The target is the U6 snRNA-associated Sm-like protein LSm1 from Bos taurus.

Target sequence: MNYMPGTASLIEDIDKKHLVLLRDGRTLIGFLRSIDQFANLVLHQTVERIHVGKKYGDIPRGIFVVRGENVVLLGEIDLEKESDTPLQQVSIEEILEEQRVEQQTKLEAEKLKVQALKDRGLSIPRADTLEEY

Starting minibinder sequence: SKNSIYMRVKLMNQEEIKDPDFRQILLDIVALMNKIFDIMQSDPKKGLRLLKKLLKAVKKLRPKDEDNQRLAMKIAQAIEIMVEVVEEELANQ

Computed backbone of the complex, before any changes:
């Protein structure tokens, strides 16, 4: 099977579960089976997840072809990484980086609130709603 | 030994978001999601807590432009689905 240049990085994503947010607001969850030369995606075992209030349901869609231009957000979800987990040596550097990412996450969430308030006059709750829990 | 949760997201076709300030906000949200997903690989419960905090913040965005408002709501819904996926995975452990 011949693959076009520029798709090599996506070949590793084949057979992994993906979440696809489309421009029209539909959200698909399915297994990526192929990517063509125009970045169109073919998903298998696809469901469309629909939210109504606090509830959700899934509509089976089976094989679903998605045009690349209609994708807003593409998420890879891999829940089957186990058993071959390498022996882990938790270095001090890894521990410190993990703490740093957590702190940066809190700061960036606060920055989003502040930036939105400054730029658009948006009504956003105080930053402490992100920091308590 | 333990099941890990690996997730990664990418904002696609970002050039179609005409408001550059709002586009940057969405890019920052996606970058923050991926930082949370990095934490989640080591500590799924902590990552879930942080993802829920992000979801709450995104749900409260009220850009004045109606198209940007709808897009923010769609992004919030995608984050909510990711929360649901993580919760389902943790419940199976």
């Amino acid at each position: 099977m011949n693959y076009m240049p520029g798709t090599a990085s996506l070949i590793e994503d084949i057979d992994k579960k993906h979440l696809v947010l489309l421009r029209d607001g539909r959200t698909l969850i399915g297994f990526l089976r192929s990517i063509d030369q125009f970045a169109n995606l073919v998903l298998h075992q696809t469901v469309e997840r629909i939210h109504v209030g606090k509830k959700y349901g899934d509509i089976p869609r089976g094989i679903f072809v998605v045009r690349g231009e209609n994708v807003v957000l593409l998420g890879e979800i891999d829940l089957e990484k186990e058993s071959d987990t390498p022996l882990q040596q938790v270095s001090i550097e890894e521990i410190l980086e993990e703490q740093r990412v957590e702190q940066q996450t809190k700061l960036e969430a606060e920055k989003l609130k502040v930036q939105a308030l400054k730029d658009r006059g948006l009504s956003i709750p105080r930053a402490d709603t992100l920091e308590e829990y | 030994s333990k099941n890990s949760i690996y997730m990664r997201v990418k904002l696609m076709n970002q050039e179609e978001i005409k408001d550059p300030d709002f586009r940057q906000i969405l890019l920052d949200i996606v970058a923050l999601m991926n930082k949370i997903f990095d934490i989640m690989q080591s500590d799924p419960k902590k990552g879930l807590r942080l993802l829920k905090k992000l979801l709450k913040a995104v749900k409260k965005l009220r850009p004045k432009d109606e198209d940007n408002q709808r897009l923010a709501m769609k992004i919030a819904q995608a984050i909510e689905i990711m929360v649901e996926v993580v919760e389902e995975e943790l419940a199976n452990q």

All structures and binding effects described here are computed predictions, not experimental measurements.

## Variant 1: Tyr6His

Tyr6His, in the binder's first strand, is predicted to be deleterious relative to the starting design. Tyr6 lies against target Glu76, Asp78 and Lys81 and shares a backbone hydrogen bond with Asp78. The smaller histidine keeps that bond but loses the packing, and the binder adopts a different pose. In this sequence background, the tyrosine ring may help to position the strand.

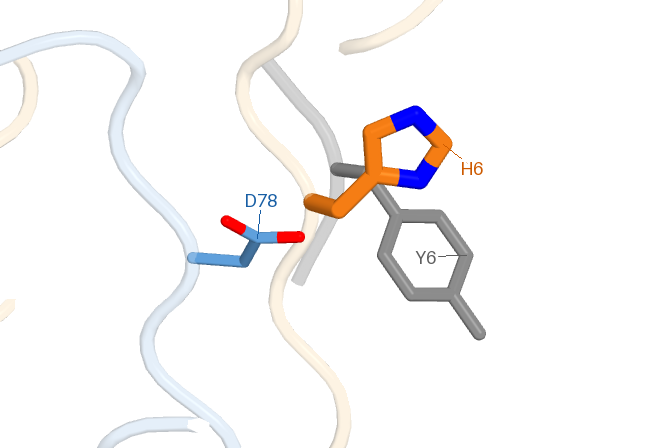
Tyr6His near target Asp78, with the old binder laid onto the new pose, the old side chain in gray, the new one in orange and the target in blue. Only one of the repeated predictions is pictured each time, with dashes for its possible hydrogen bonds; the description keeps to bonds found in a majority of the models.

## Variant 2: Ile36Ser

Predicted binding is weaker than for the starting design with Ile36Ser, in the binder's first helix. Neither residue makes a lasting target contact, yet the pose shifts and binder Val9 and Asn13 lose their packing against target Leu73 and Glu69, respectively. Replacing a hydrophobic side chain with a small polar one may disturb the binder's own fold.

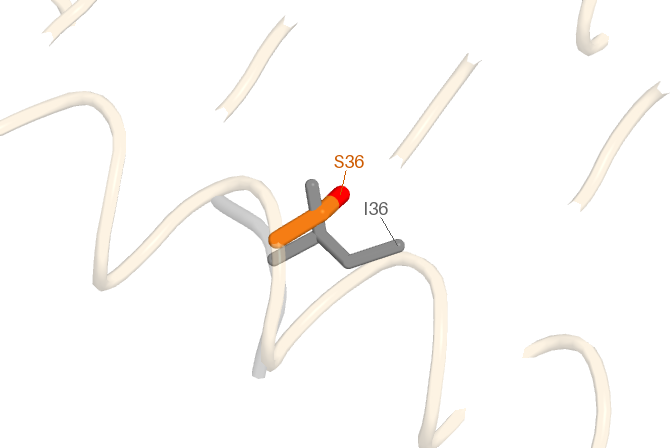
Ile36Ser, with no target residue near enough to be drawn.

## Variant 3: Ile75Phe

Ile75Phe, in the binder's third helix, also weakens predicted binding. Isoleucine only grazes target Leu21 and Val72, whereas phenylalanine packs against Leu21 and Leu73. The binder shifts, however, and its Ile5 loses contact with target Leu79. The ring suits this hydrophobic patch chemically, but accommodating its bulk may cost more than it gains.

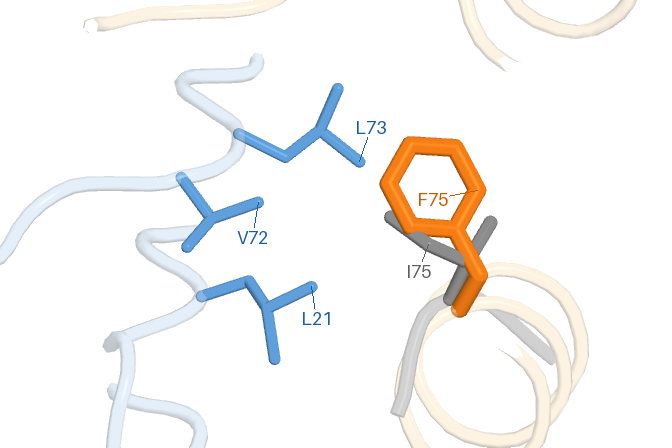
Ile75Phe beside target Leu21, Val72 and Leu73.

## Variant 4: Glu89Phe

With Glu89Phe, near the end of the binder's third helix, predicted binding is much stronger than for the starting design. Both side chains rest on target Leu79, but an aromatic ring is probably a far better partner for leucine than a carboxylate is. As the pose adjusts, binder Ser4 forms a backbone hydrogen bond with target Glu80, and binder Leu71 reaches target Val72. The edit is carried forward.

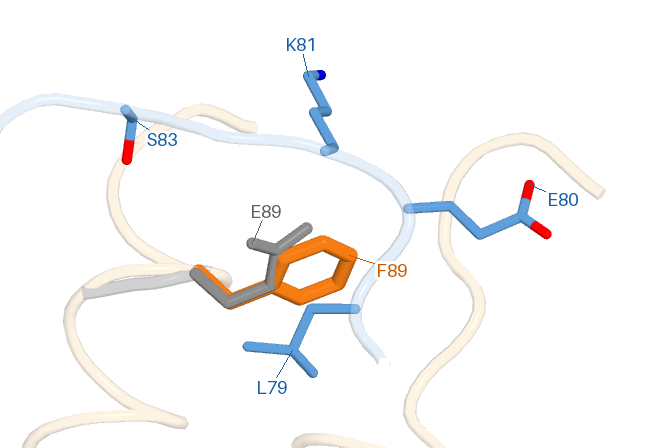
Glu89Phe with target Leu79, Glu80, Lys81 and Ser83.

## Variant 5: Asp28Gln

Asp28Gln is predicted to be neutral against the best design so far, which now carries Phe89. This position in the binder's first helix has no persistent target contact with either residue, so its charge appears to matter little. The edit is not kept.

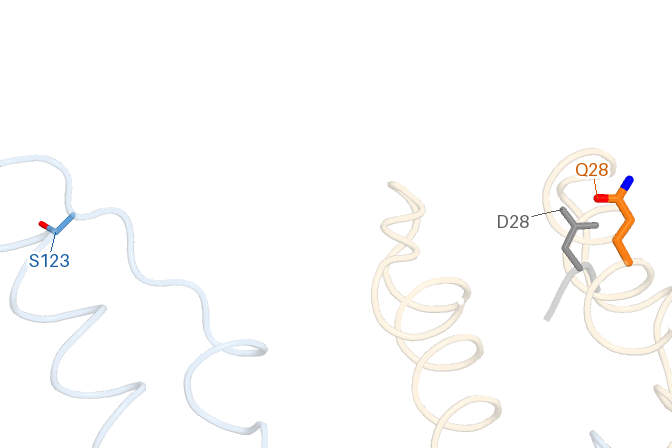
Asp28Gln with target Ser123.

## Variant 6: Arg49Asn/Glu66Tyr/Val85Gly

Arg49Asn/Glu66Tyr/Val85Gly leaves predicted binding about the same and is not retained. Binder positions 49 and 66, in the second and third helices, do not steadily engage the target before or after. Binder Val85, in the third helix, brushes target Ile77 and Leu79, and glycine keeps only a faint contact with Leu79. These side chains seem to contribute little here, although opposing effects could cancel.

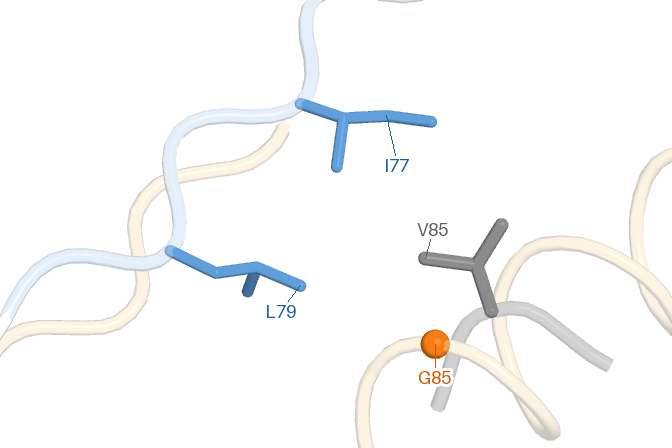
Val85Gly near target Ile77 and Leu79.

## Variant 7: Tyr6His with Phe89 present

Made on the Phe89 design, Tyr6His is predicted to be beneficial and is carried forward. Histidine again keeps the backbone bond to target Asp78 while giving up packing on Glu76 and Asp78. This time binder Asn3 gains packing against target Lys81 and a hydrogen bond to the backbone of target Glu82.

Only position 89 distinguishes this variant from the first. One interpretation is that Phe89 secures this end of the interface and makes the tyrosine dispensable. An edit's predicted effect can therefore reverse with its background.

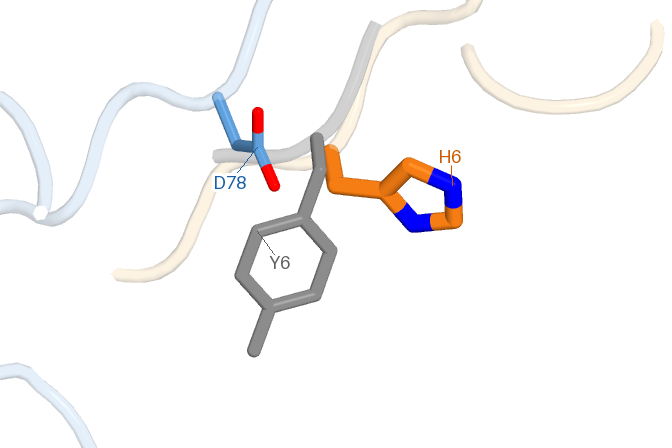
Tyr6His in the Phe89 design, beside target Asp78.

## Variant 8: Ala78Gln

Predicted binding is essentially unchanged by Ala78Gln, in the binder's third helix. Alanine lightly touches target Leu19, Leu21 and Leu73, while glutamine packs against all three and hydrogen-bonds to target Thr27. The cost of placing a polar amide among leucines may offset these added contacts. Ala78 stays.

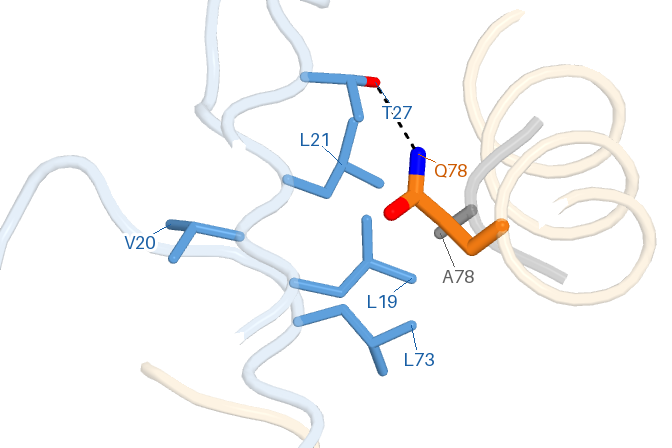
Ala78Gln among target Leu19, Val20, Leu21, Thr27 and Leu73.

## Variant 9: Ile5Phe/Asn13Gly/Phe89Glu

Ile5Phe/Asn13Gly/Phe89Glu is predicted to be strongly deleterious. In the best design so far, binder Ile5 and Phe89 both contact target Leu79, while binder Asn13, in the loop after the first strand, hydrogen-bonds to the target backbone at Gly68 and Val71. The variant cannot be placed reliably on the target, so its contacts are unknown. Undoing the favorable Phe89 edit probably contributes, but the three effects cannot be separated.

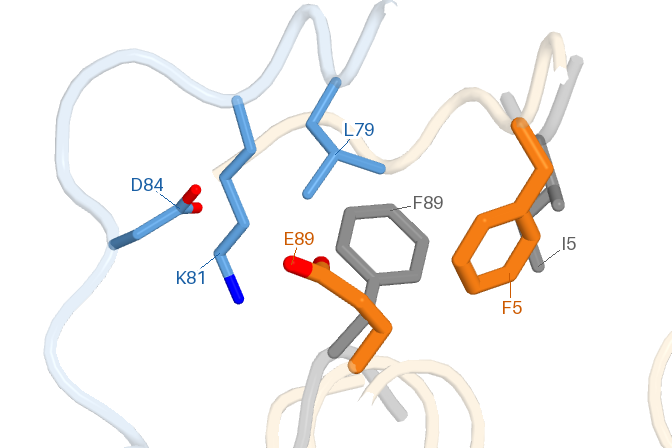
Phe89Glu and Ile5Phe with target Leu79, Lys81 and Asp84.

## Variant 10: Leu71Ile

Leu71Ile, in the binder's third helix, makes predicted binding much weaker. Leucine has only a marginal contact with target Val72, and isoleucine has no stable one. The pose shifts, and binder Met82 leaves target Leu19. The small local change does not explain so large an effect, though a beta-branched side chain may fit poorly in this helix.

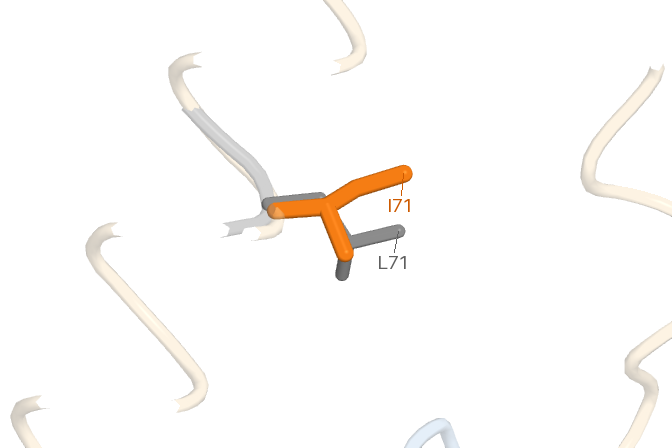
Leu71Ile, with no target residue within drawing range.

## Variant 11: Leu11Phe/Asn13Met/Phe89Glu

Predicted binding is far weaker with Leu11Phe/Asn13Met/Phe89Glu, and no dependable pose emerges. Binder Leu11, in the first strand, previously skimmed target Val72 and Leu73. Methionine lacks the amide with which binder Asn13 bonds to the target backbone, and glutamate removes the ring that lay on target Leu79, Glu80 and Lys81. Either loss could matter, so the result says little about Phe11 itself.

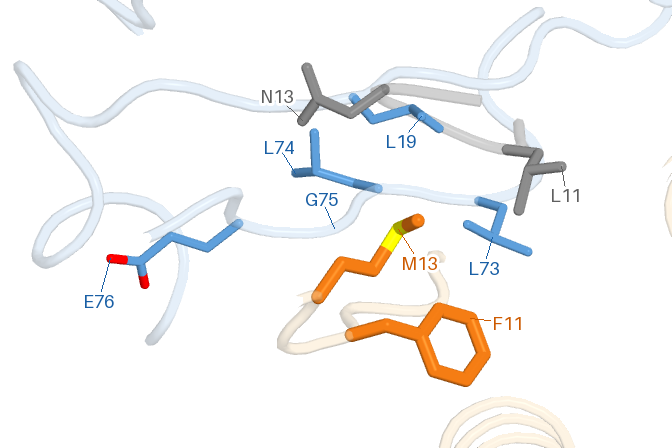
Asn13Met and Leu11Phe with target Leu19, Leu73, Leu74, Gly75 and Glu76.

## Variant 12: Met7Tyr

The single edit Met7Tyr is predicted to be highly deleterious. Met7 projects from the binder's first strand onto target Ile77, between two binder residues that make backbone bonds to the target. With tyrosine, the binder's placement becomes uncertain. A large, rigid ring with a polar hydroxyl may not fit where methionine does, and could disrupt the strand pairing.

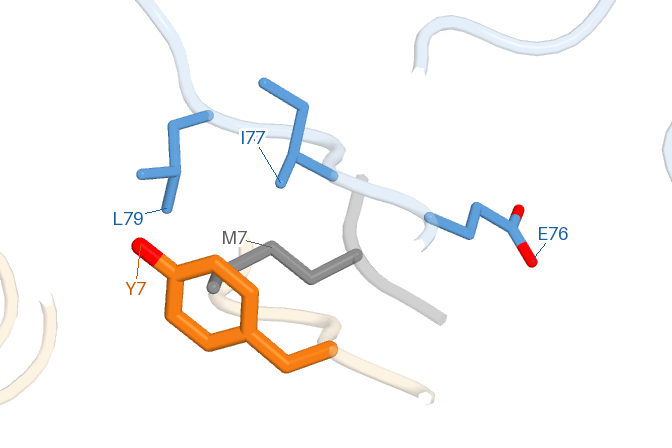
Met7Tyr beside target Glu76, Ile77 and Leu79.

## Variant 13: Asn13Gly

On its own, Asn13Gly greatly weakens predicted binding. The binder's asparagine hydrogen-bonds to the backbone of target Gly68 and Val71 and lies against Glu69, whereas glycine scarcely reaches Val71. The pose shifts, and the distant bond between binder Ser4 and target Glu80 is also lost. The amide probably pins the loop, which glycine may loosen further. This edit alone could account for a large loss in variant 9.

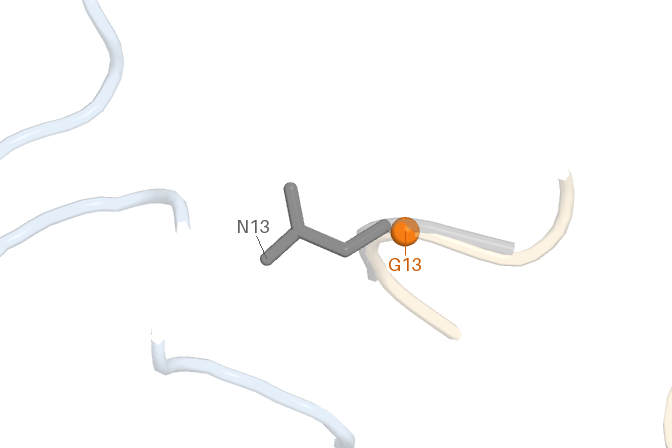
Asn13Gly, with no target residue close enough to appear.

## Variant 14: Met12Leu/Lys74Asn/Glu84Gln

Met12Leu/Lys74Asn/Glu84Gln strengthens predicted binding, and all three edits join Phe89 and His6 in the best design so far. In the binder's loop, Leu12 keeps methionine's packing on target Val71 and Leu74 and its backbone bond with Val72. It no longer packs on target Val72, which binder Leu11 and Leu71 now cover.

In the third helix, binder Asn74 remains against target Leu21 and Gly25 but lacks lysine's hydrogen bond to the Arg23 backbone. Binder Glu84 formed a salt bridge with target Arg49, hydrogen-bonded to His51 and packed on His51 and Tyr56, whereas glutamine only grazes His51. Better hydrophobic packing around target Val72 may outweigh these losses, but no single edit can be credited.

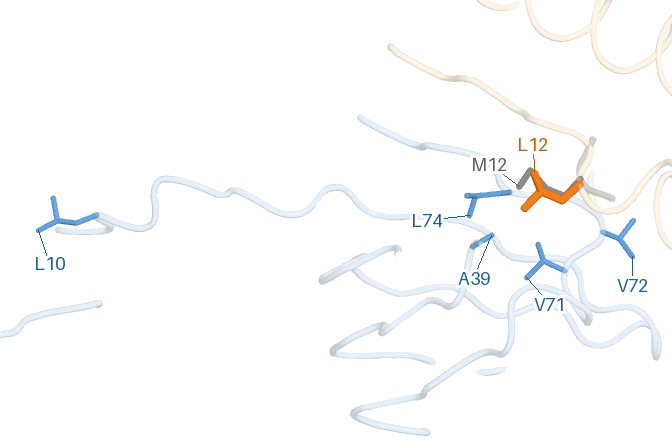
Met12Leu with target Leu10, Ala39, Val71, Val72 and Leu74.

## Variant 15: Ile5Asn

Against this updated design, Ile5Asn in the binder's first strand is predicted to be deleterious. Asparagine keeps the contact with target Leu79, adds packing on Glu80 and hydrogen-bonds to the Glu80 backbone. However, the pose shifts and two backbone bonds disappear, from binder Ser4 to target Glu80 and from binder His6 to target Asp78. An aliphatic side chain here may hold the strands in better alignment.

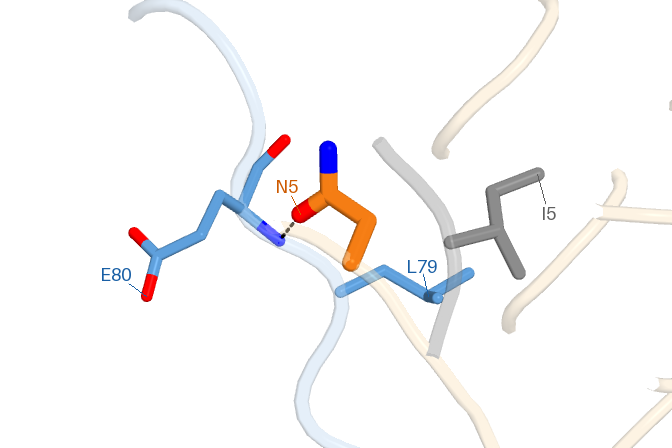
Ile5Asn beside target Leu79 and Glu80.

## Variant 16: Asn3Lys/Leu12Ile/Asn92Thr

Asn3Lys/Leu12Ile/Asn92Thr is predicted to be neutral and is not adopted. Binder Ile12 preserves leucine's contacts and adds packing on target Val72, while binder Leu11 loses its own, which may be an even exchange. Near the binder's termini, Lys3 packs against target Lys81, which Asn3 only brushed, and Thr92 makes a faint new contact with the same residue.

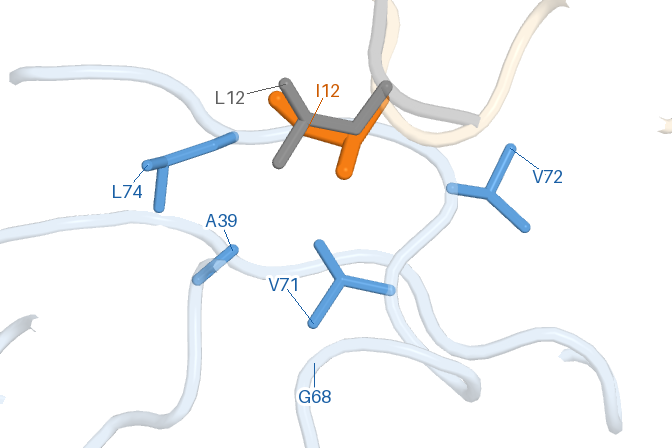
Leu12Ile with target Ala39, Gly68, Val71, Val72 and Leu74.

## Variant 17: Met7Ile/Arg8His/Leu12Arg

Met7Ile/Arg8His/Leu12Arg has little effect on predicted binding, so the best design so far stands. Binder Ile7 still lies on target Ile77, suggesting that this site accepts an aliphatic side chain more readily than tyrosine. Binder His8 and Arg12 retain the backbone bonds to target Glu76 and Val72, respectively, although Arg12 loses the packing on target Leu74. Pairing through the main chain may explain why such different side chains are tolerated.

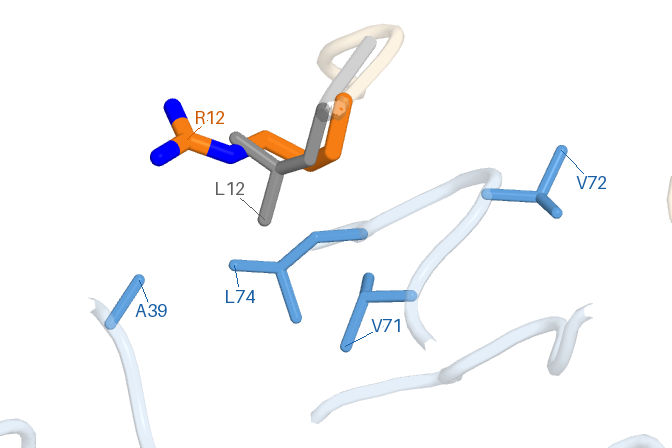
Leu12Arg with target Ala39, Val71, Val72 and Leu74.

## Variant 18: Arg8Ala/Lys10Leu/Phe89Glu

With Arg8Ala/Lys10Leu/Phe89Glu, predicted binding is much weaker and the pose is unreliable. Binder Arg8 and Lys10 paired with target Glu76 and Leu74 through backbone bonds, which alanine and leucine could in principle keep. Removing binder Phe89 from target Leu79 is a plausible cause, given variant 4, but the strand edits may also contribute.

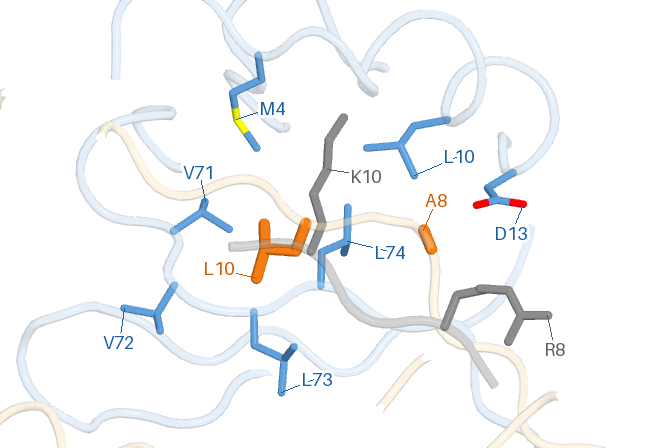
Lys10Leu and Arg8Ala with target residues including Val71, Val72, Leu73 and Leu74.

## Variant 19: Gln84Ile

Gln84Ile, in the binder's third helix, is predicted to be deleterious. Isoleucine packs against target His51 and Tyr56, where glutamine made only slight contact with His51, but binder Gln77 loses its packing on that histidine. The contacts do not clearly explain the result. A polar residue with good helix propensity, such as glutamate or glutamine, may suit the site better.

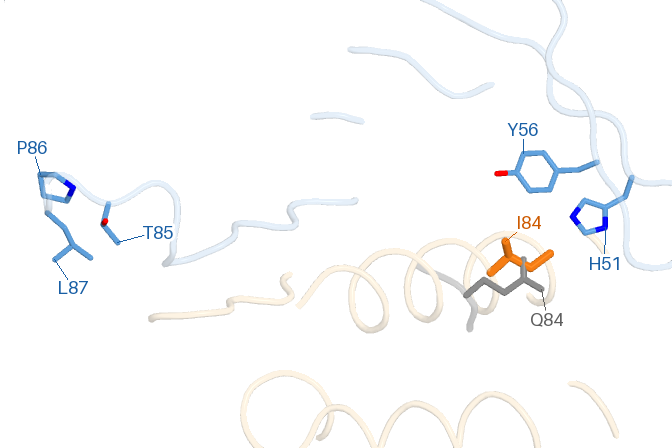
Gln84Ile with target His51, Tyr56, Thr85, Pro86 and Leu87.

## The best design and what the predictions favor

The best design overall is variant 14, which carries Tyr6His/Met12Leu/Lys74Asn/Glu84Gln/Glu89Phe. Its predicted binding is much stronger than that of the starting design, and its interface is modelled with confidence.

Final sequence: SKNSIHMRVKLLNQEEIKDPDFRQILLDIVALMNKIFDIMQSDPKKGLRLLKKLLKAVKKLRPKDEDNQRLAMNIAQAIEIMVQVVEEFLANQ

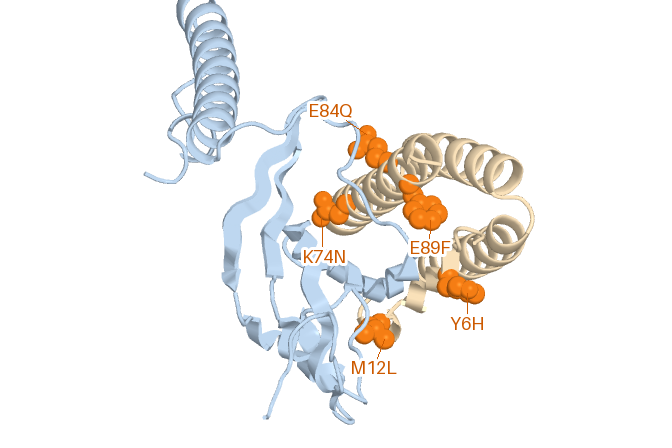
The final complex, with the target in pale blue, the binder in pale orange and the side chains that differ from the start as orange spheres.

The predictions favor a binder whose residues 4 to 12 pair, backbone to backbone, with the target stretch from Glu80 to Val72. At one end, target Leu79 is best served by hydrophobic partners, binder Ile5 and especially Phe89. At the other, the amide of binder Asn13 bonds to the target backbone around Gly68 to Val71. Between them, methionine or isoleucine at binder position 7 suits target Ile77, and binder Leu11 and Leu12 cover target Val71 to Leu74. Binder positions 8 and 12 tolerate some variety, while histidine at position 6 is favored with Phe89 but not with Glu89.

The binder's third helix supplies a second surface, with Leu71, Asn74, Ile75, Ala78, Ile81 and Met82 lying over the hydrophobic patch of target Leu19, Leu21, Val72 and Leu73. Near target His51, the predictions favor polar side chains such as binder Gln77 and Gln84.

In the binder, the predictions argue against glutamate at 89, glycine at 13, tyrosine at 7 and isoleucine at 71, and less strongly against asparagine at 5, serine at 36, phenylalanine at 75 and isoleucine at 84. They favor preserving the strand pairing and its two anchors over simply adding side-chain contacts.